Fitting a nanobody to ribosomal protein uS11

The surface that this nanobody covered on uS11, a small ribosomal subunit protein from Nostoc sp., was a stretch of beta strands bordered by loops and helices. Aromatic, aliphatic and small polar side chains lined the strands, with charged ones around the rim.

The target sequence: MARQPTKKSGSKKQKRNVPNGMAYIQSTFNNSIVTITDQNGDVISWASAGSSGFKGAKKGTPFAAQTAAESAARRAIDQGMRQIEVMVSGPGAGRETAIRALQGAGLEITLIRDITPIPHNGCRPPKRRRV

The starting nanobody: QVQLQESGGGLVQAGGSLRLSCAASGRTSDLELYGWYRQAPGKEREFVATIIGDIHLKYADSVKGRFTISRDNAKNTVYLQMNSLKPEDTAVYYCAAAGEDGGSGNVRSEENYDYWGQGTQVTVSS

Computed backbone of the complex, before any changes:
């Protein structure tokens, strides 16, 4: 696993003492993607099961979701993040594990909201609902 | 190896609409980040829109409210729906993708994208 060298003083960058951000968890039985943003929605870090080294069916496991969440969270913490609101989408098993991994990495979760997927304009028909 | 092919460009009157498509082929199973960029004559290539997974979307300020990025994972295709087109939108539009290495930093940066299409021309006449 090779990475491009970072600047000599990577920890010297101007940290914004912005204690709040957002984490977006898209979790399915086949993959998990964790994206962490600042309050403006600008991405600070992201990771997926695939980008964390998991392949095929293993990408859908709770452990792969945990690993992706840990990776994204550590990078966000390195940039000064402390508290997050979590937006989750998809089935429960991988998403619960990802949420716990965000907490375990040191982020304080202030809100959890289930954002059920809604089709975008122009590309898919609206989903029917039972109410 | 991954190949990206854009389509859907053309000539359109101001106020009109176009939908660009970007079909990904090859080893596409790990592509998680897609973006659209554009380059007008005499200008540097600029960010238009990006999508991570199915739910995290970001747009350039100049296109917010008019353009919509989306993806269809079954077809390995990303779309850019462009509404209310203006002459300033005239450019070659490029699709870009990345997926192997989870990232940090600014996903609007061209450096985060491993694969690029050849571009499709969009011309908006007044």
């Amino acid at each position: 696993m090779a990475r491009q060298p970072t600047k000599k003083s990577g920890s010297k960058k101007q940290k914004r003492n912005v204690p709040n951000g957002m984490a977006y968890i898209q979790s399915t039985f086949n993959n998990s993607i964790v994206t962490i943003t600042d309050q403006n929605g600008d991405v600070i870090s992201w990771a997926s099961a695939g980008s964390s080294g998991f392949k095929g069916a293993k990408k859908g496991t709770p452990f792969a979701a945990q690993t992706a969440a840990e990776s994204a969270a550590r990078r966000a913490i390195d940039q000064g993040m402390r508290q997050i609101e979590v937006m989750v989408s998809g089935p429960g098993a991988g998403r619960e594990t990802a949420i716990r991994a965000l907490q375990g990495a040191g982020l304080e979760i202030t809100l959890i909201r289930d954002i059920t997927p809604i089709p975008h304009n122009g590309c898919r028909p609206p989903k029917r609902r039972r109410v | 190896q991954v190949q990206l092919q854009e389509s859907g460009g053309g000539l359109v009157q101001a106020g009109g609409s176009l939908r660009l498509s970007c079909a990904a082929s090859g080893r596409t199973s790990d592509l998680e980040l897609y973006g659209w960029y554009r380059q007008a004559p005499g200008k540097e290539r600029e960010f238009v829109a990006t999508i991570i997974g199915d739910i995290h979307l970001k747009y350039a300020d100049s296109v917010k409210g008019r353009f919509t990025i989306s993806r269809d994972n079954a077809k390995n295709t990303v779309y850019l729906q462009m509404n209310s087109l203006k002459p300033e939108d005239t450019a070659v539009y490029y699709c870009a993708a990345a997926g192997e290495d989870g990232g940090s930093g600014n996903v609007r940066s061209e450096e985060n994208y491993d694969y690029w299409g050849q571009g499709t021309q969009v011309t908006v006449s007044s």

Residues are numbered sequentially along each chain, without an antibody numbering scheme. All structures and outcomes here came from computation, and none was measured in an experiment. Each step mutated the current lead, meaning the best design so far, and was compared with it.

The first step was K to R at position 58, in CDR2, where the lysine formed a salt bridge with target D42. The mutation was predicted to improve binding and was carried forward. Arginine kept the bridge, rested against target G41 and hydrogen-bonded to the backbone of target N40. Its broader charged group may have suited this loop, although the binder also shifted and changed contacts elsewhere.

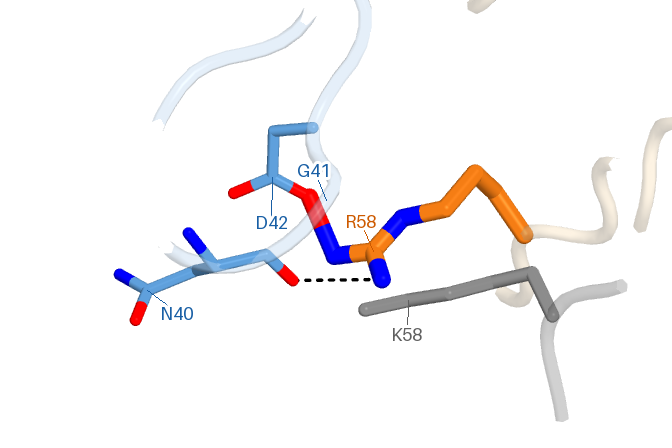
K to R at position 58 beside target N40, G41 and D42, with the old side chain in gray, the new one in orange and target residues in blue. Here and below, any dashes link polar atoms that lie close in one sampled model; the text follows the consensus of the predictions, so the two can differ.

Next came H to V at position 56. This CDR2 histidine lay against target Y24, T35 and T37 and hydrogen-bonded to the backbone of target G41. Modeling suggested that the binder lost affinity, so the histidine stayed. In a shifted pose, valine only grazed target H120. A short, branched side chain probably could not replace the ring's reach or its polar contact.

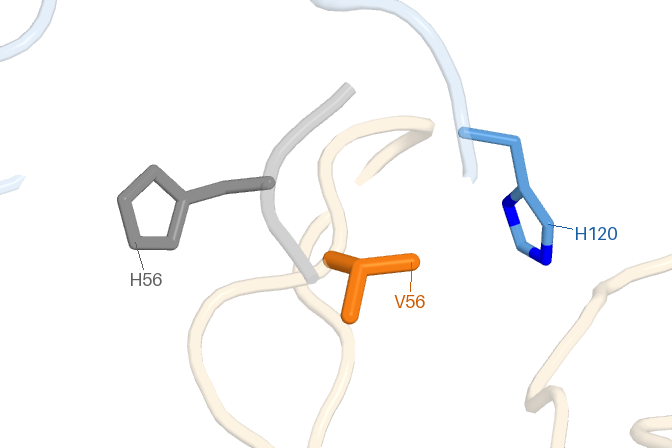
H to V at position 56 with target H120, the old binder laid onto the new pose.

N to Y at position 112 changed a CDR3 residue that had no consistent contact with the target. It yielded a binder predicted to grip more firmly, which became the current lead. Tyrosine hydrogen-bonded to target W46, apparently spanning a gap that asparagine could not. Binder G103 also paired with the backbone of that tryptophan, and binder R108 gained a salt bridge to target D42.

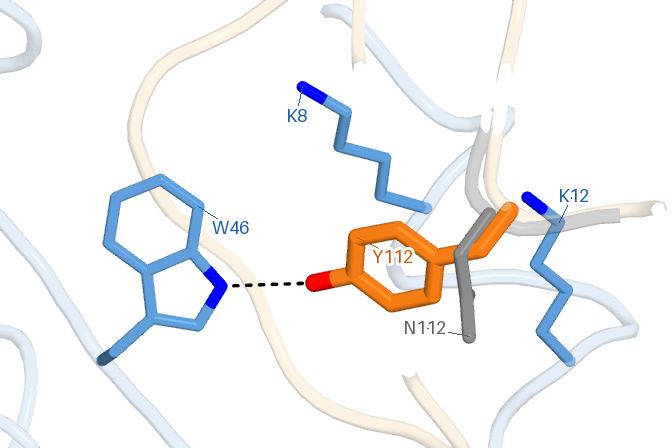
N to Y at position 112 with target K8, K12 and W46, the old binder laid onto the new pose.

R to L at position 108 replaced the CDR3 arginine in that salt bridge. Introduced into this binder, it was a neutral change for predicted binding and was not kept. Leucine hardly reached target D42, while binder D30 gained a salt bridge to target K55. Either the original bridge contributed little or changes elsewhere made up for it.

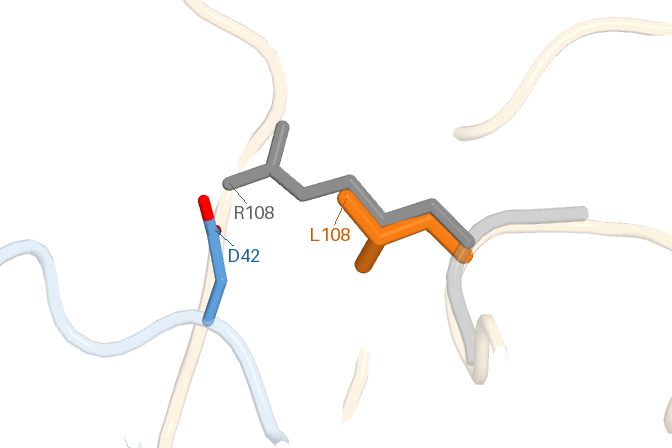
R to L at position 108 near target D42.

The next step paired E to D at position 32 with G to V at position 105. In CDR1, E32 hydrogen-bonded to target N31 and leaned on target I33 and W46, while G105 in CDR3 skimmed target V43 and I44. The variant's predicted affinity came out behind the current lead's. Aspartate kept those partners and added target S48, and valine made only glancing contacts. Binder D30 lost its salt bridge to target K59, but neither mutation could be blamed alone.

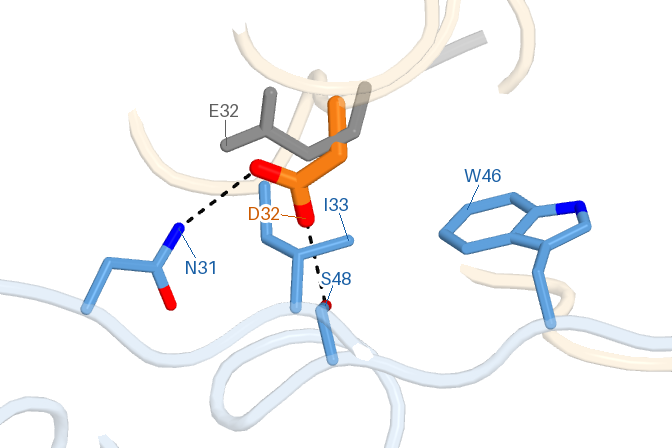
E to D at position 32 among target N31, I33, W46 and S48.

Consider S to Q at position 29 together with H to Y at position 56. The CDR1 serine's backbone bonded to target K59, and the histidine still met target Y24, T35, T37 and G41. The pair was predicted to leave binding alone and was set aside. Glutamine made no steady contact, whereas tyrosine preserved the histidine's contacts and added target V43. Another polar ring thus seemed acceptable, though the two mutations could have offset each other.

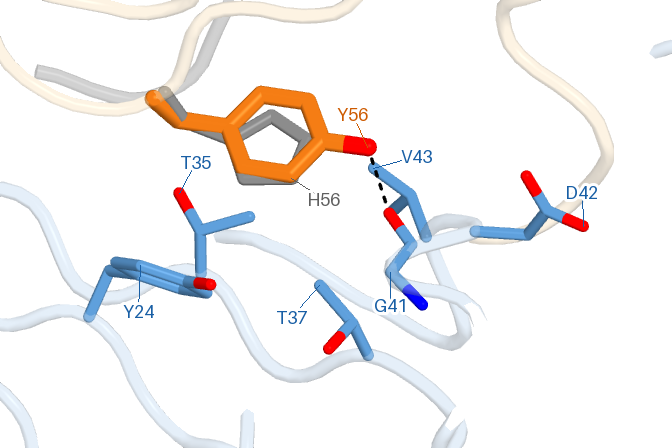
H to Y at position 56 with target Y24, T35, T37, G41 and V43.

S to D at position 29 then arrived with S to E at position 104. Binder S29 had its backbone bond to target K59, and S104 in CDR3 sat against target S45. In the model, the binder gained affinity, and both mutations entered the current lead. Aspartate kept the backbone bond. Glutamate kept its neighbor, reached target R75 and hydrogen-bonded to target Q79, while binder D101 gained backbone bonds to target S48. Acidic residues plausibly suited the nearby lysine and arginine, but the credit belonged to the pair.

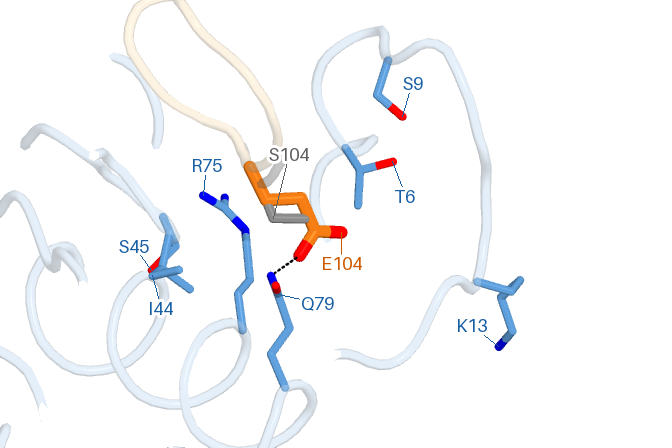
S to E at position 104 with target S45, R75, Q79 and their neighbors.

In CDR2, D to Y at position 54 was combined with I to L at position 55. Both old residues hydrogen-bonded to target Q26, and the isoleucine also touched target Y24 and S89. The resulting binder was expected to grip just as firmly and was not adopted. Although the pose moved, both backbone bonds to target Q26 survived, with tyrosine reaching target T28 and P117 and leucine reaching target I115. Reliance on backbone contacts may explain the tolerance.

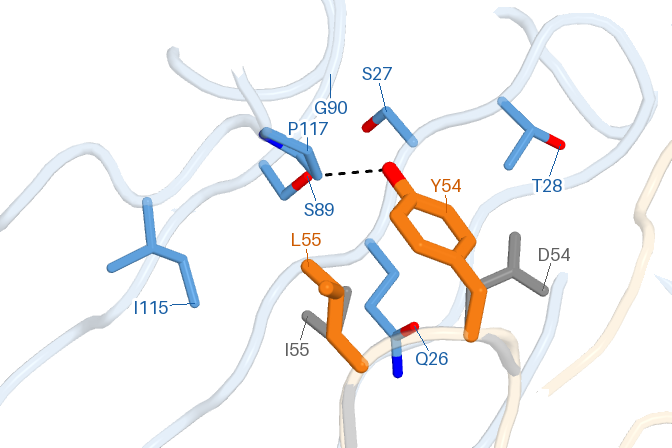
D to Y at position 54 and I to L at position 55 with target Q26, T28, S89, I115 and P117.

H to V at position 56 returned on the updated lead, where the histidine still contacted target Y24, T35, T37 and G41. It was a setback for predicted binding. Valine found no stable partner and the binder shifted, supporting the idea that this patch needed a larger side chain.

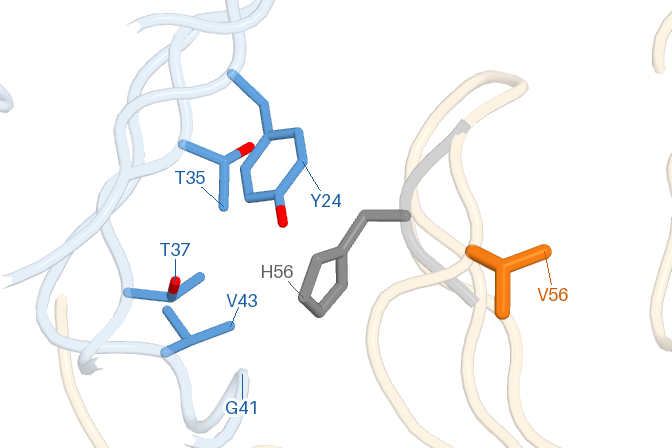
H to V at position 56 with target Y24, T35, T37, G41 and V43.

E to D at position 32 was then tried alone, replacing a glutamate that bonded to target N31 and rested on target I33. Its computed affinity fell behind that of the current lead. Aspartate touched target I33 and W46 but traded the hydrogen bond for one to target S48, and binder D101 lost its backbone pairing with that serine. With charge unchanged, the shorter reach was the likely cause.

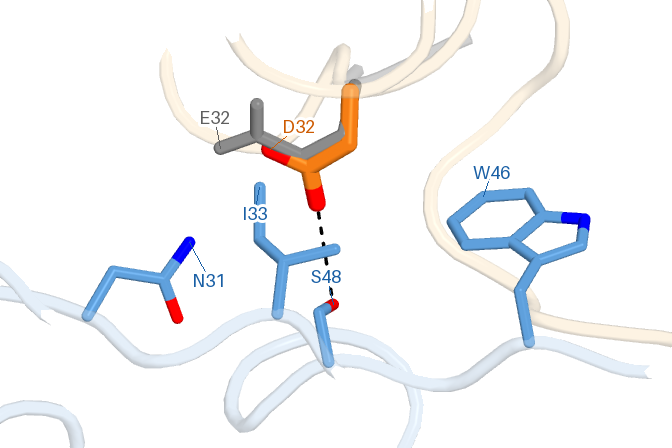
E to D at position 32 beside target N31, I33, W46 and S48.

Take E to D at position 104, where glutamate lay along target S45 and R75 and bonded to target Q79. This left predicted binding about the same, and the glutamate stayed. Aspartate kept the packing and exchanged the hydrogen bond for bonds to target S9 and G10. Either acid seemed to serve here, even without reaching target Q79.

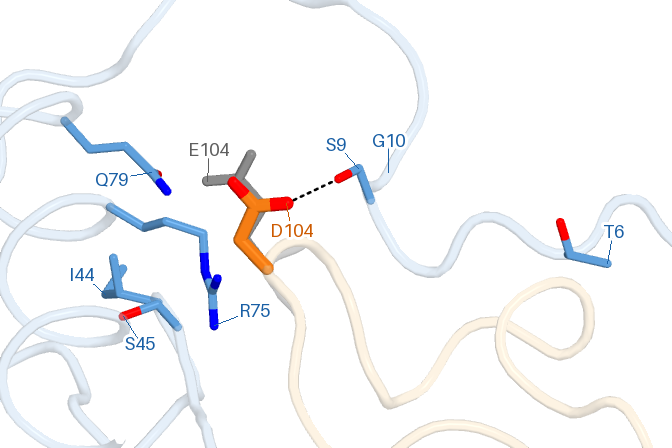
E to D at position 104 with target S9, G10, S45, R75 and Q79.

R to L at position 58 replaced an arginine whose only steady contact by then was with target G41. Modeling suggested a large loss of affinity. Leucine merely brushed target G41 and V43, the pose moved, and binder I52 came away from target W46. A long, positive side chain probably suited the loop around acidic target D42, though the one lost contact at this position hardly explained so large a drop.

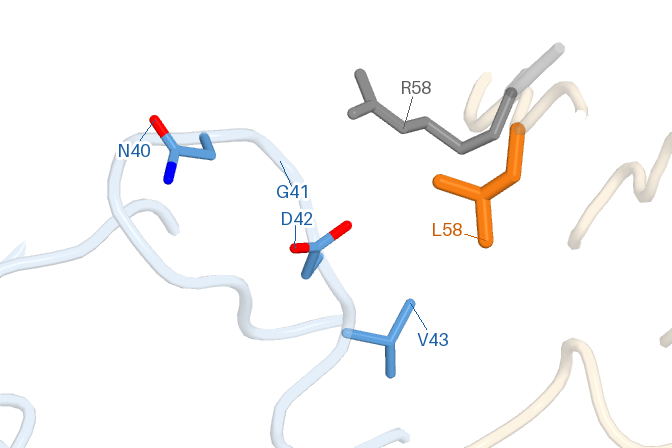
R to L at position 58 near target N40, G41, D42 and V43.

Another step joined E to D at position 32 with G to R at position 99. The glutamate contacted target N31 and I33, and the CDR3 glycine lay just within reach of target K7. Together the mutations yielded a binder predicted to hold less firmly. Aspartate bonded to target N31 and S48, arginine only grazed target W46 and S51, and CDR3 lost backbone pairing with target W46 and S48. Either mutation might have caused the accompanying shift in pose.

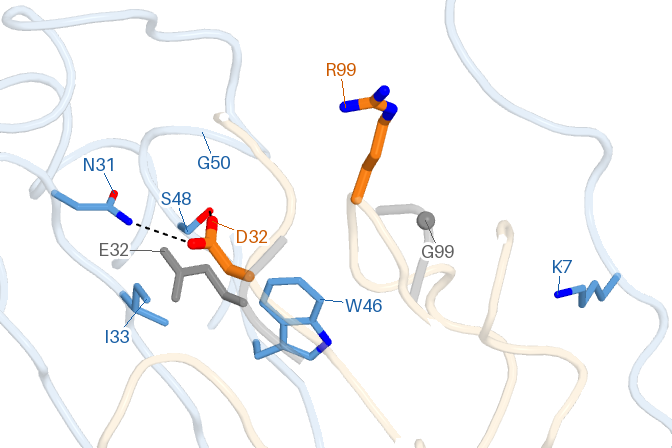
E to D at position 32 and G to R at position 99 with target K7, N31, I33, W46 and S48.

Y to W at position 112 exchanged the tyrosine that touched target K7 and hydrogen-bonded to target W46. In this binder, it was a large setback for modeled binding. Tryptophan lay against both residues and made backbone bonds to target Q4 and K7, but the bond to target W46 was gone and the pose shifted. The bulkier ring, lacking a hydroxyl, may have unsettled CDR3.

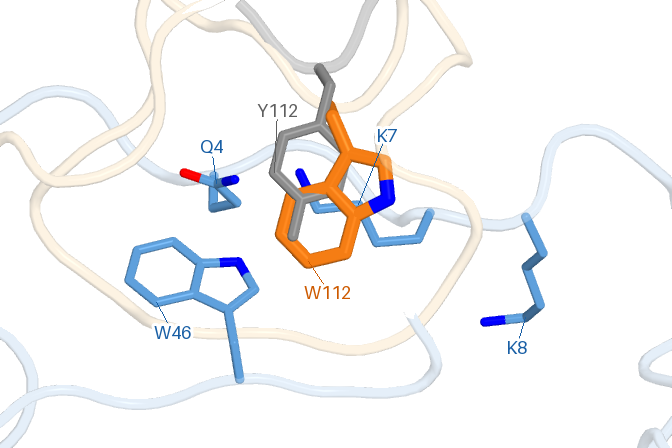
Y to W at position 112 with target Q4, K7, K8 and W46.

E to D at position 32 was also paired with E to D at position 100. Binder E32 met target N31 and I33, while E100 in CDR3 scarcely touched target K7 and W46. Predicted affinity came out slightly behind the current lead's. Binder D32 again bonded to target S48 in place of N31, and binder D100 made only faint contacts. These did not explain why the loss was milder than with the position 32 mutation alone.

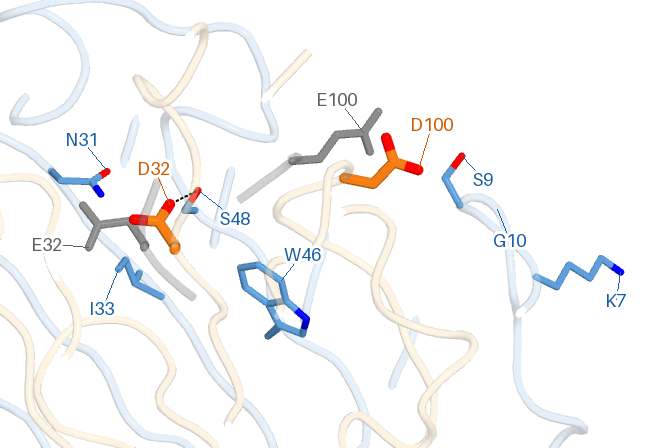
E to D at positions 32 and 100 with target K7, S9, G10, N31, I33, W46 and S48.

Now consider A to Q at position 98, a CDR3 alanine in marginal contact with target K7. It was predicted to leave binding unchanged and was not retained. Glutamine only skimmed target W46, suggesting a peripheral position. Binder D101 lost its backbone bonds to target S48 here too, so losing them did not always carry a net cost.

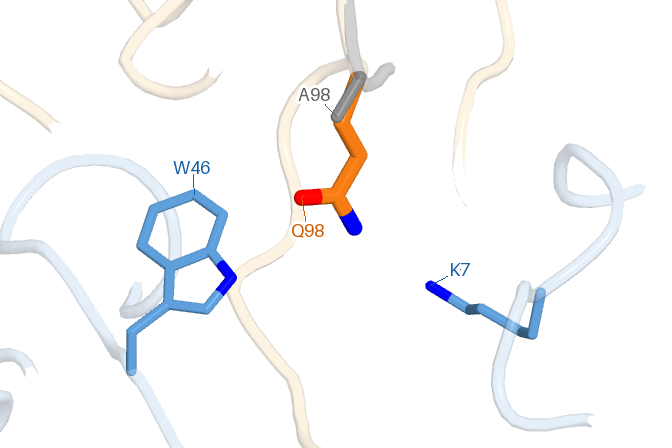
A to Q at position 98 near target K7 and W46.

G to D at position 53 added a side chain to a CDR2 glycine that lightly touched target Q26 and I33. Modeling indicated a steep loss of affinity. No reliable pose emerged, so there were no contacts to interpret. A charged group may not have fitted there, or the loop may have needed glycine's backbone freedom.

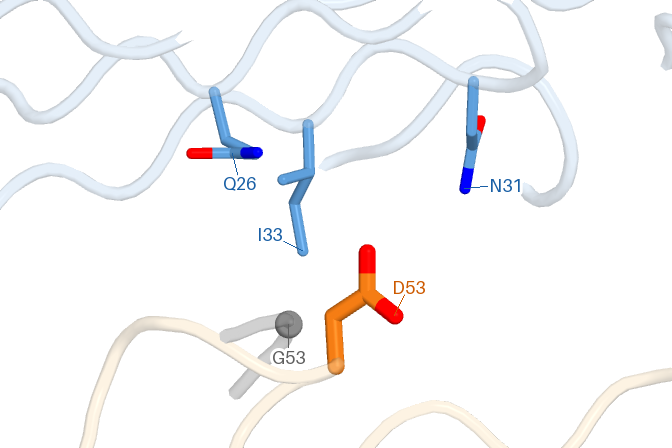
G to D at position 53 with target Q26, N31 and I33.

E to P at position 104 replaced the glutamate that contacted target S45, R75 and Q79. It gave a binder expected to grip less firmly than the current lead. In a shifted pose, proline kept only the contact with target R75. Removing the charge and constraining the backbone could both have contributed.

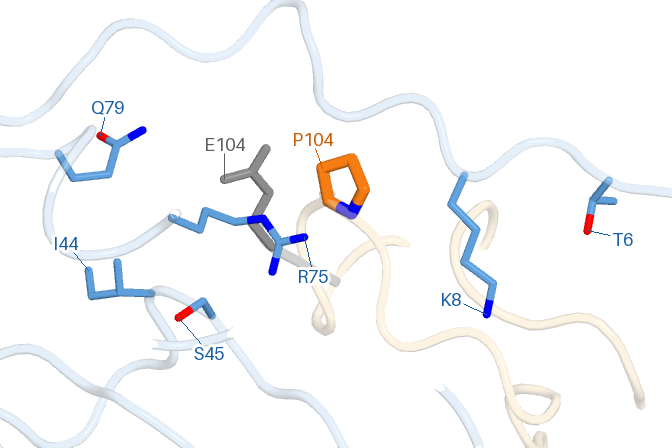
E to P at position 104 with target S45, R75, Q79 and their neighbors.

The best design overall carried four mutations: S to D at position 29, K to R at position 58, S to E at position 104 and N to Y at position 112. It was predicted to bind far better than the starting nanobody, with moderate confidence in the modeled interface.

The final sequence: QVQLQESGGGLVQAGGSLRLSCAASGRTDDLELYGWYRQAPGKEREFVATIIGDIHLRYADSVKGRFTISRDNAKNTVYLQMNSLKPEDTAVYYCAAAGEDGGEGNVRSEEYYDYWGQGTQVTVSS

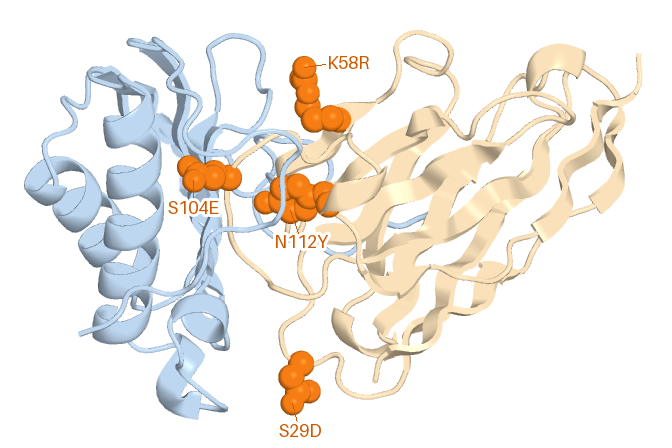
The whole final complex, with the target in pale blue, the binder in pale orange and side chains that differ from the start as orange spheres.

The predictions favored a binder that engaged this target with all three CDRs. In CDR1, that meant glutamate at position 32 beside target N31 and I33, with acidic residues near target K59. In CDR2, it meant glycine at 53, backbone bonds from 54 and 55 to target Q26, a polar ring at 56 over target Y24, T35 and T37, and arginine at 58. In CDR3, it meant tyrosine at 112 and an acid at 104 beside target R75. Target W46 was a shared contact, met by binder L33, I52, D101, G103 and Y112.

Binder positions 98 and 108, and the pair at 54 and 55, tolerated the substitutions tried without a predicted gain. The predictions argued against aspartate at 32, valine at 56 and proline at 104, and most strongly against aspartate at 53, leucine at 58 and tryptophan at 112.